A binder for this site on the Hpt domain-containing protein from Cellulosimicrobium faced a mixed chemical problem. The largely helical surface combined leucines, a phenylalanine and a methionine, which shun water, with arginines, aspartates and hydroxyl groups, which are costly to bury without partners. Every structure and binding outcome described here came from computation rather than experiment.

Target sequence: MKDDLRRAWTALADDLDGDAQAVRRFFVAYRDLLVPRIEAAAAALARGDEGEARRMLLTVRSTSLMVGAEEVAAAVTRVLDRSGVRRVADERRALDELRAVARTVLEEVTWLLSDPPTTLGQPIGSKR

Starting nanobody: EVQLVESGGGLVQAGGSLRLSCVASGIKYKIFVAAWYRQPPGNERDWVATIGYEETDYADSVKGRFTVSRDNAKNTLYLQMNSLEPEDTATYYCWDEIIRIWGQGTLVTVSS

Here is the predicted structure of the unmutated complex.
Amino acid sequence: MKDDLRRAWTALADDLDGDAQAVRRFFVAYRDLLVPRIEAAAAALARGDEGEARRMLLTVRSTSLMVGAEEVAAAVTRVLDRSGVRRVADERRALDELRAVARTVLEEVTWLLSDPPTTLGQPIGSKR
Amino acid sequence: EVQLVESGGGLVQAGGSLRLSCVASGIKYKIFVAAWYRQPPGNERDWVATIGYEETDYADSVKGRFTVSRDNAKNTLYLQMNSLEPEDTATYYCWDEIIRIWGQGTLVTVSS
């Protein structure tokens, strides 16, 4: 069910005083940056740069919560909880789970962008 | 139009403190997802701190000395900098991860 993403879109639009373009830019950026950010975090973990990995993962979690993608946020938390774990297999498994959830959410975001909650096109009163 | 405006920079002696502010205009978020970066003279822009949805995180070089916080009602992000060292001299930038914009920067100079 894609209701969480649609609710998040509507909530963000309200928070931005009806600026549909800003809402769209946010969701487009999320769609475009989610996988690159996950892969940058994975690369940082592979080279032992835990600080860079944590920075990237926190960004992914925070932006995921804003779009209503709580399953991605939860998967990021699993990776963060295993950060610094000496067993490479546990870390790899958590990253693969994150990648899988991210792919599912990206399909949902892509569909949402093609049919967003407001079908009128632009808000009444236009941009300020 | 969305803008980020930093303030609070200045000249301070080593061991001193400064508080930087970053005010976001044109947006009203419930939650900022943002970061502070700094660019020392002649160097690349370095990450300093992140304030995310539920957590904060810091570069190792500033842990225990710097604290990031926010006031969502005022659309303002803060960076409290204590125990400043000459190596903290830099232009400090606010970065919004949601809309991917930079502020103009505010200069911090720490003299020995």

Numbering is sequential along each chain. All mutations were in the binder, whose positions 28–33 lay in CDR1, 50–58 in CDR2 and 97–100 in CDR3. Each mutant was built on, and compared with, the best design so far, initially the starting nanobody.

## Mutant 1

Proline stood in place of Lys28, alanine of Lys30 and asparagine of Tyr53. The lysines had touched target Asp17 and Asp15, and the tyrosine target Ser62, Leu65 and Met66. Affinity was estimated to be far lower. No reliable pose emerged, perhaps because both positive charges and an aromatic ring went together.

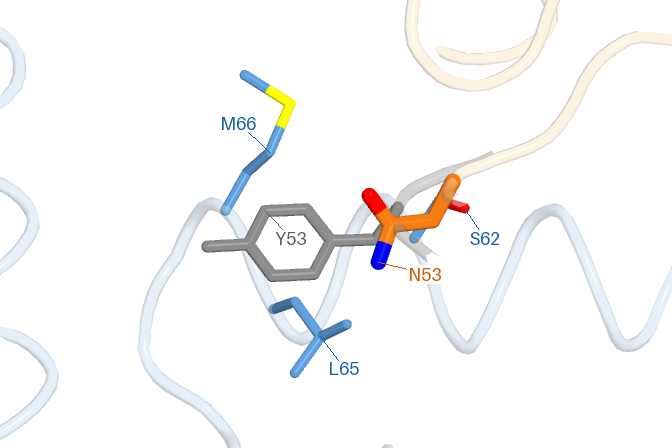
Asparagine in place of Tyr53 near target Ser62, Leu65 and Met66, with the old side chain gray, the new orange and target residues blue. These views use one predicted model apiece and draw its polar contacts as dashes; the text goes by what most predictions agree on, which may be fewer bonds.

## Mutant 2

Valine replaced Tyr29, which had rested on target Leu16, and asparagine replaced Glu55, which had contacted target Leu58 and Arg61. This left a weaker predicted binder. Its placement was uncertain, but neutral asparagine could not have kept the salt bridge to Arg61.

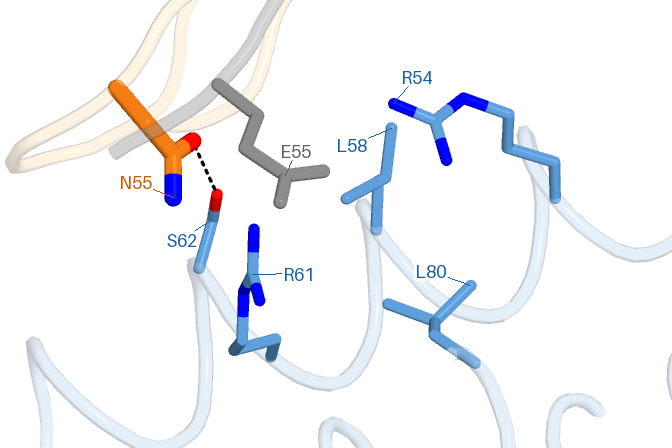
Asparagine at 55 near target Leu58 and Arg61.

## Mutant 3

Valine took the place of Lys30, aspartate of Glu55 and tyrosine of Glu97, residues that had met target Asp15, Arg61 and Arg37 respectively. The mutations rendered the binder far less potent in the prediction. No dependable pose was found; shortening one acid and removing another may have cost two salt bridges.

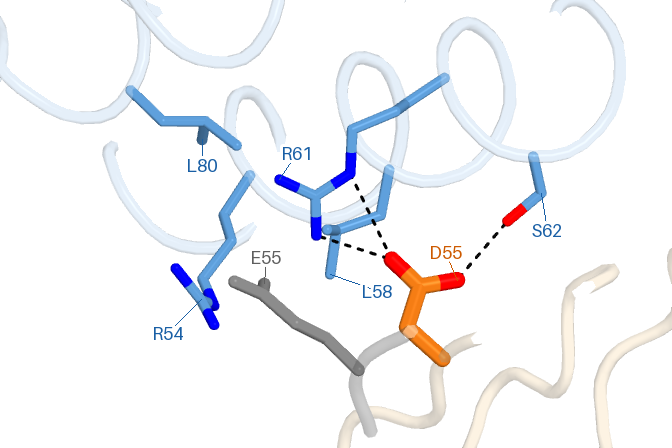
Aspartate at 55 near target Leu58 and Arg61.

## Mutant 4

Phenylalanine replaced Tyr53, beside target Met66; glutamine replaced Glu97, paired with target Arg37; and tyrosine replaced Ile98, against target Phe26. The modelled hold was much weaker. With the geometry unresolved, lost charge at 97 and added bulk at 98 were both plausible causes.

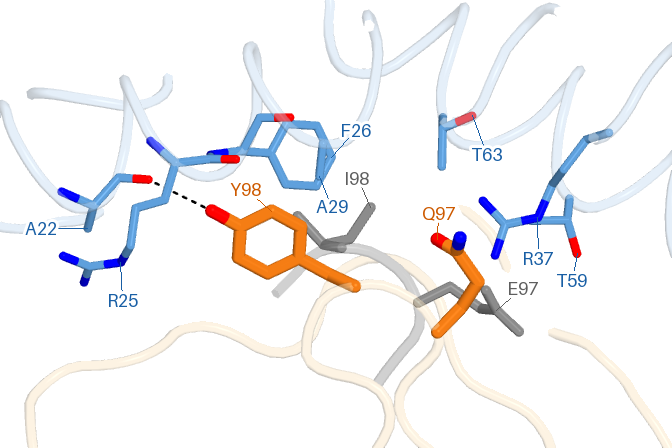
Tyrosine at 98 and glutamine at 97 near target Phe26 and Arg37.

## Mutant 5

The sole mutation was serine in place of Thr50, which had grazed target Arg55. In the model, binding appeared essentially unaffected. Serine made no lasting contact, suggesting that the threonine methyl group had contributed little. The mutation was not retained.

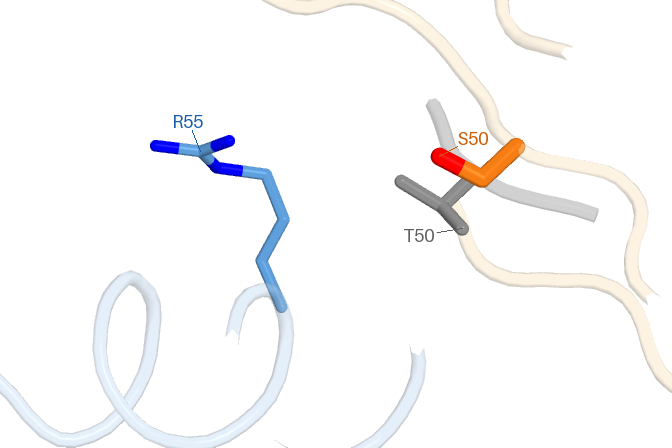
Serine at 50 near target Arg55.

## Mutant 6

Arginine replaced Lys30, beside target Asp15; glycine replaced Glu54, which lacked a steady partner; and glutamine replaced Arg100, near target Leu33 and Arg37. The predicted complex was about as tight as before. Binder Arg30 brushed target Leu16, while Gln100 kept the Leu33 contact without facing Arg37 with a like charge. That relief brought no evident net gain, and the starting design stayed.

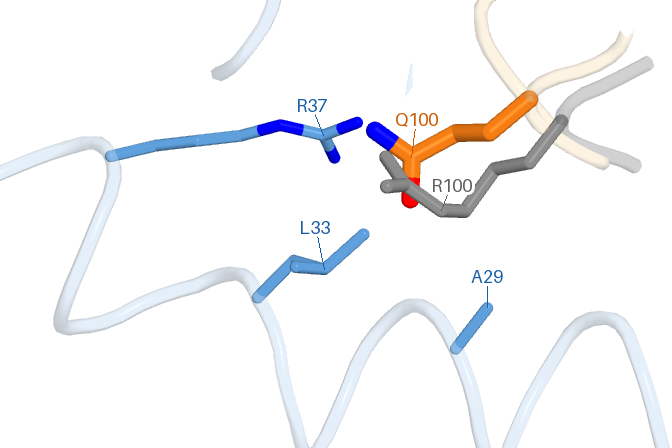
Glutamine at 100 near target Leu33 and Arg37.

## Mutant 7

Asparagine stood in place of Lys28, histidine of Gly52 and glutamine of Ile98, which had respectively touched target Asp17, Ser62 (faintly) and Phe26. Estimated affinity fell sharply. No convincing pose formed; histidine may have crowded Ser62, and polar glutamine may have suited Phe26 poorly.

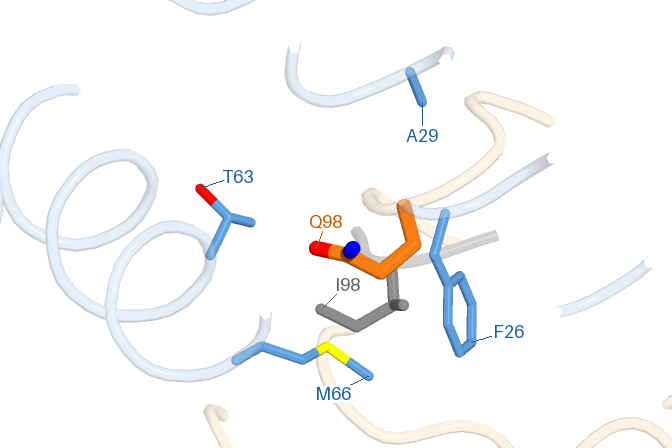
Glutamine at 98 near target Phe26 and Met66.

## Mutant 8

Glutamates replaced Ile31, which had no stable contact, and Ile98, against target Phe26, while phenylalanine replaced Tyr53, beside target Met66. These left a much weaker predicted binder. Its position could not be established, though burying a carboxylate against Phe26 would probably have been costly.

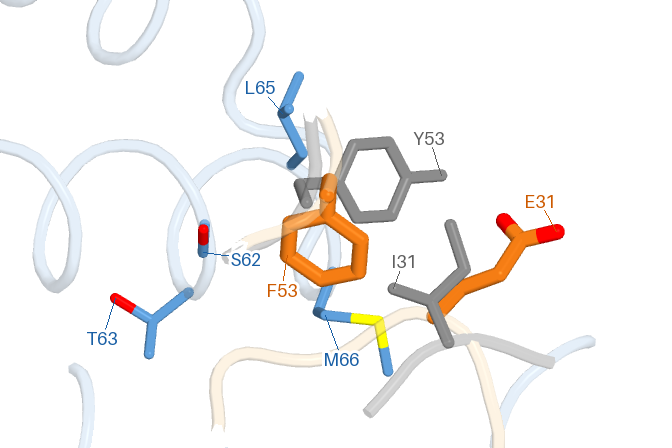
Phenylalanine at 53 and glutamate at 31, laid onto the earlier pose, near target Ser62, Leu65 and Met66.

## Mutant 9

Valine replaced Lys28, beside target Asp17, and glycines replaced Tyr29 and Tyr53, which had covered target Leu16 and Met66. The computed result was a less potent binder with no settled pose. Removing two rings plausibly sacrificed nonpolar packing and loosened the loops.

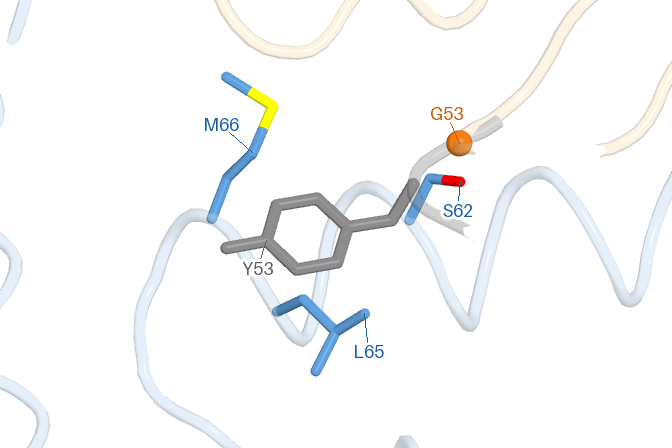
Glycine at 53 near target Ser62, Leu65 and Met66.

## Mutant 10

Phenylalanine took the place of Tyr29, glycine of Lys30 and leucine of Tyr53, whose partners had included target Leu16, Asp15 and Met66 respectively. The predicted hold was weaker. Without a trustworthy pose the cause remained open, although leucine offered less flat packing surface than a ring.

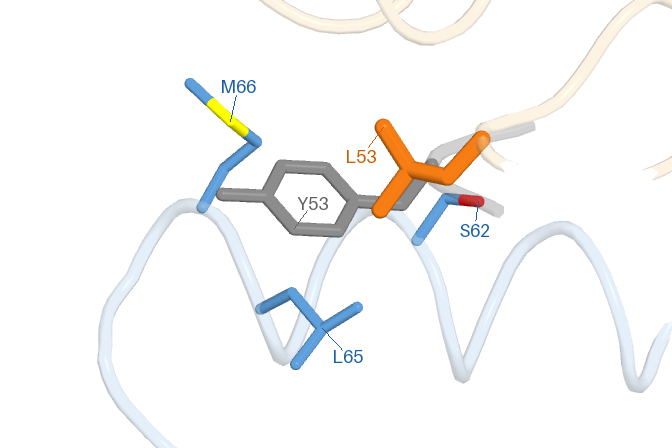
Leucine at 53 near target Ser62, Leu65 and Met66.

## Mutant 11

Leucine replaced Phe32, which had no consistent partner; aspartate replaced Glu97, bridged to target Arg37; and glutamine replaced Arg100, on target Leu33. The mutations appeared to impair modelled binding, and no clear pose resulted. Since mutant 6 had tolerated Gln100, suspicion fell on the smaller residue at 32 or the shorter acid at 97.

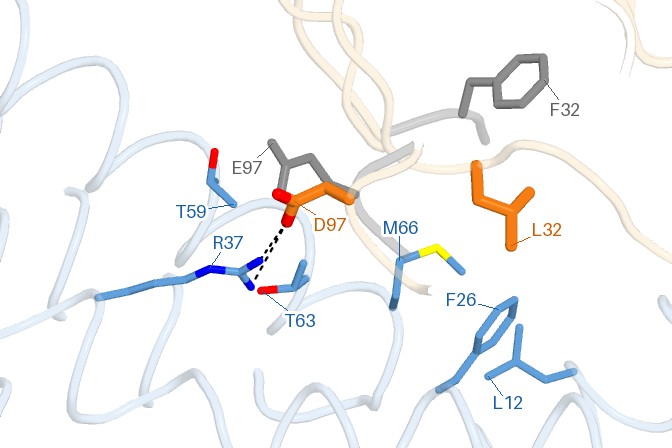
Aspartate at 97 and leucine at 32 near target Phe26, Arg37 and Met66.

## Mutant 12

Phenylalanine stood in place of Tyr53, lysine of Glu54 and tyrosine of Asp57. Tyr53 had contacted target Ser62, Leu65 and Met66, Glu54 nothing steadily, and Asp57 target Leu58 and, through a salt bridge, Arg54. The complex was predicted to be tighter, and this became the best design so far.

Binder Tyr57 packed against target Leu58 and hydrogen-bonded to the backbone of Leu58 and Thr59, perhaps outweighing the lost salt bridge. Lys54 skimmed target Leu65, and Phe53 kept its backbone hydrogen bond to target Ser62. No mutation could be credited alone, but Phe53 now seemed an unlikely culprit in mutants 4 and 8.

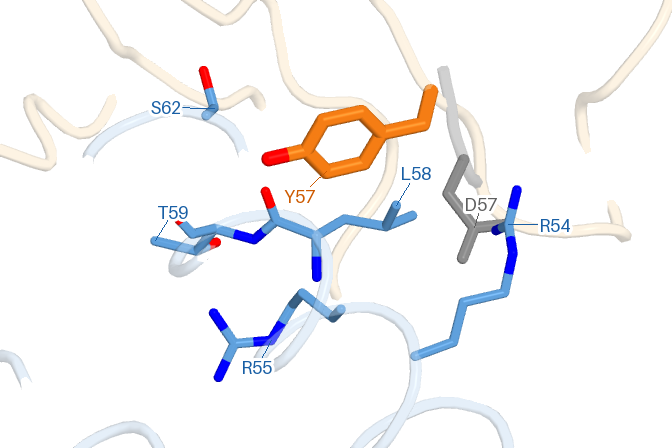
Tyrosine at 57 near target Arg54, Leu58 and Thr59.

## Mutant 13

Arginine replaced Lys30, now touching target Leu16 and the Asp15 backbone, and leucine replaced Ile98, against target Phe26 and Met66. Affinity was estimated to be lower. Arg30 formed a salt bridge with Asp15 and Leu98 kept both partners, but binder Tyr29 and Phe32 lost Phe26. Altered branching at 98 may have disturbed that neighboring packing.

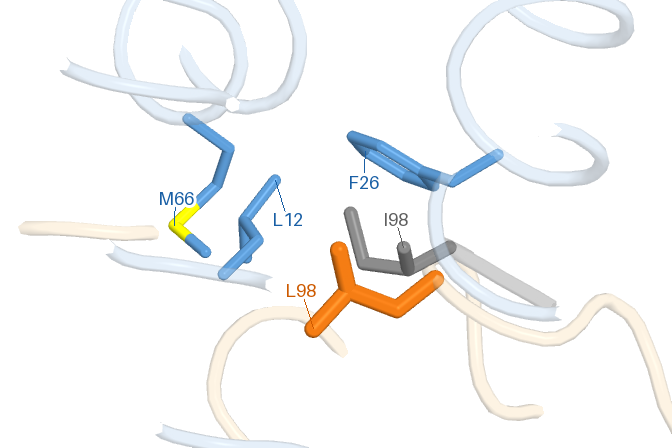
Leucine at 98 near target Phe26 and Met66, with the old binder laid onto the new pose.

## Mutant 14

Serine was introduced in place of Gly52, which had scarcely reached target Ser62. This left a far stronger predicted binder, which was carried forward. Ser52 hydrogen-bonded to Ser62, while binder Phe32, Val33 and Phe53 gained target Ala22, Met66 and Leu12 respectively, although a few CDR1 contacts lapsed. The small hydroxyl side chain probably supplied a polar partner without crowding the helix.

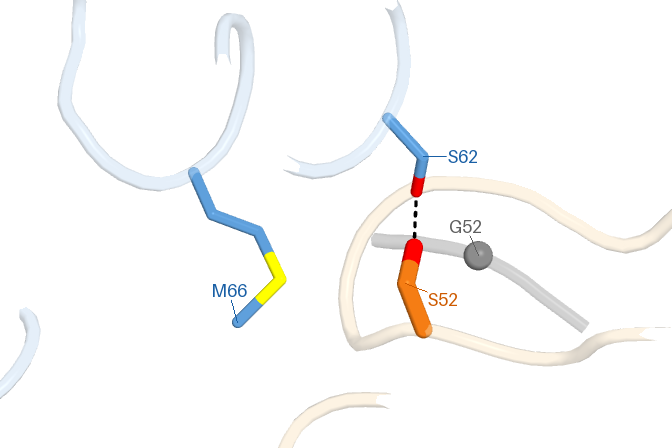
Serine at 52 near target Ser62 and Met66.

## Mutant 15

Lysine replaced Ser52 and glutamine replaced Glu97, the partners of target Ser62 and Arg37. The mutations rendered the binder much less potent by prediction, with no credible pose. Lysine was probably too long for this position, and glutamine lacked the charge for a salt bridge.

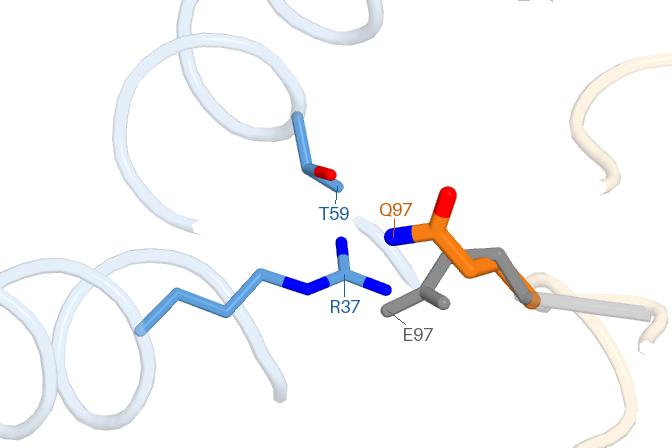
Glutamine at 97, laid onto the earlier pose, near target Arg37 and Thr59.

## Mutant 16

Glycine took the place of Ser52, bonded to target Ser62, and leucine that of Tyr58, whose backbone had hydrogen-bonded to target Arg54. The computed hold was far weaker. Gly52 hardly met Ser62, and Leu58 of the binder found no steady partner. Undoing mutant 14 could explain much of this, though the leucine may have contributed.

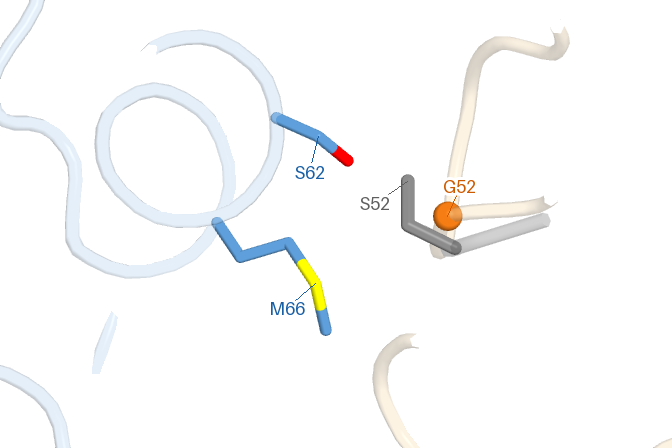
Glycine at 52 near target Ser62 and Met66.

## Mutant 17

Tyrosine stood in place of Lys30, on target Leu16, and tryptophan in place of Tyr57, which had contacted target Leu58 and Ser62. The pair appeared to enhance modelled binding and was retained. Tyr30 spread across target Leu16, Asp19 and Ala22, while Trp57 covered target Leu58, Thr59 and Ser62. Broader packing plausibly repaid the lost hydrogen bond to the Leu58 backbone, though neither ring was tested alone.

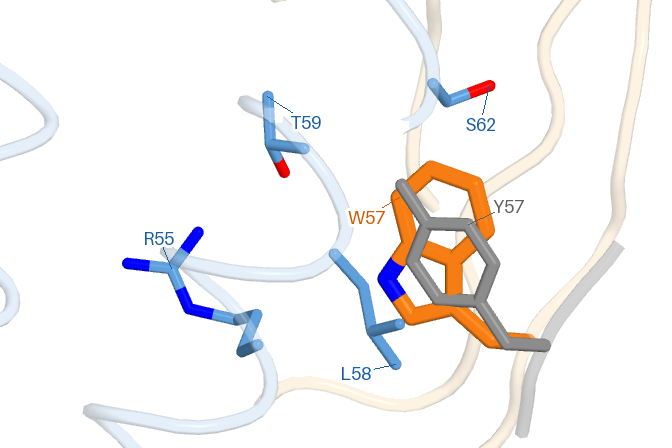
Tryptophan at 57 near target Leu58, Thr59 and Ser62.

## Mutant 18

Aspartate replaced Phe32 and histidine replaced Phe53. Both phenylalanines had packed against target Leu12, Leu16 and Met66, with Phe32 also reaching Ala22 and Phe26. The predicted complex was much looser. The binder shifted, neither new residue held a contact, and binder Tyr30 lost its partners. Polar groups evidently suited this hydrophobic patch poorly.

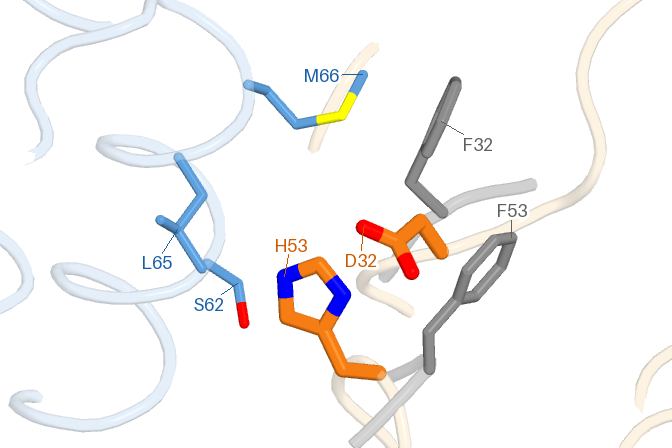
Aspartate at 32 and histidine at 53 near target Leu65 and Met66, with the old binder laid onto the new pose.

## Mutant 19

Phenylalanine replaced Tyr29, now without a steady contact; threonine replaced Glu55, bonded to target Arg61 and Ser62; and glutamine replaced Glu97, paired with target Arg37. Estimated affinity was far lower. No pose could be trusted, and the loss of two salt bridges seemed the likeliest reason.

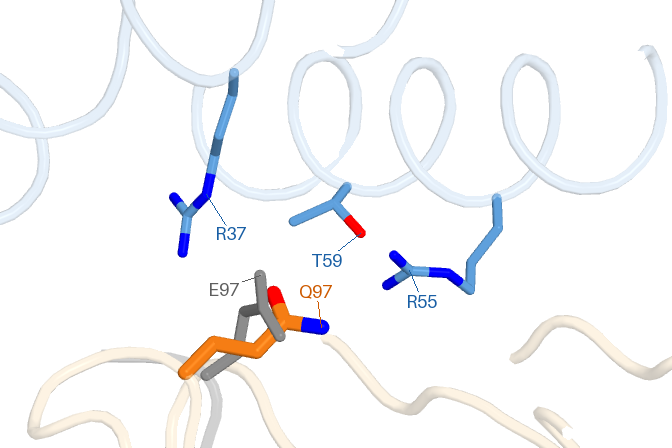
Glutamine at 97, laid onto the earlier pose, near target Arg37 and Thr59.

## The design and its target

Mutant 17 was the best overall, with a confidently modelled interface and far stronger predicted binding than the starting nanobody. It carried Tyr30, Ser52, Phe53, Lys54 and Trp57.

Final sequence: EVQLVESGGGLVQAGGSLRLSCVASGIKYYIFVAAWYRQPPGNERDWVATISFKETWYADSVKGRFTVSRDNAKNTLYLQMNSLEPEDTATYYCWDEIIRIWGQGTLVTVSS

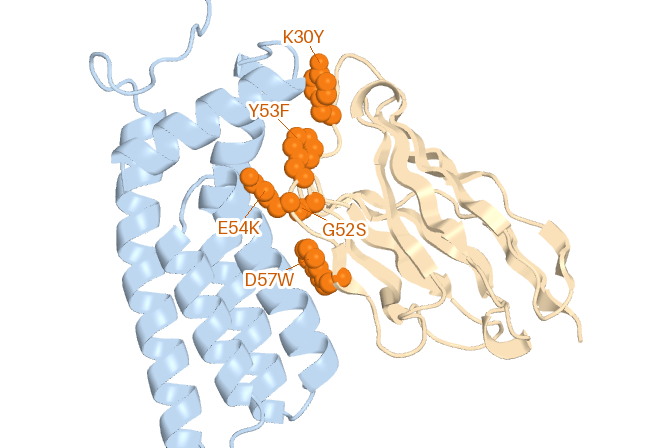
The final complex, with the target pale blue, the binder pale orange and side chains differing from the start as orange spheres.

The predictions favored aromatic residues at binder positions 30, 32 and 53, with isoleucine at 98, over the patch formed by target Leu12, Leu16, Ala22, Phe26 and Met66. They also favored a broad ring at 57 against target Leu58, and serine at 52 facing target Ser62, the only gain traced to a single mutation. Binder Glu55 and Glu97 paired with target Arg61 and Arg37, while framework Tyr37 and Trp47, never varied, met target Arg55.

The predictions argued against polar residues on the hydrophobic patch, bulky ones at 52, and shortening or neutralizing either glutamate, although these changes were always tested alongside others.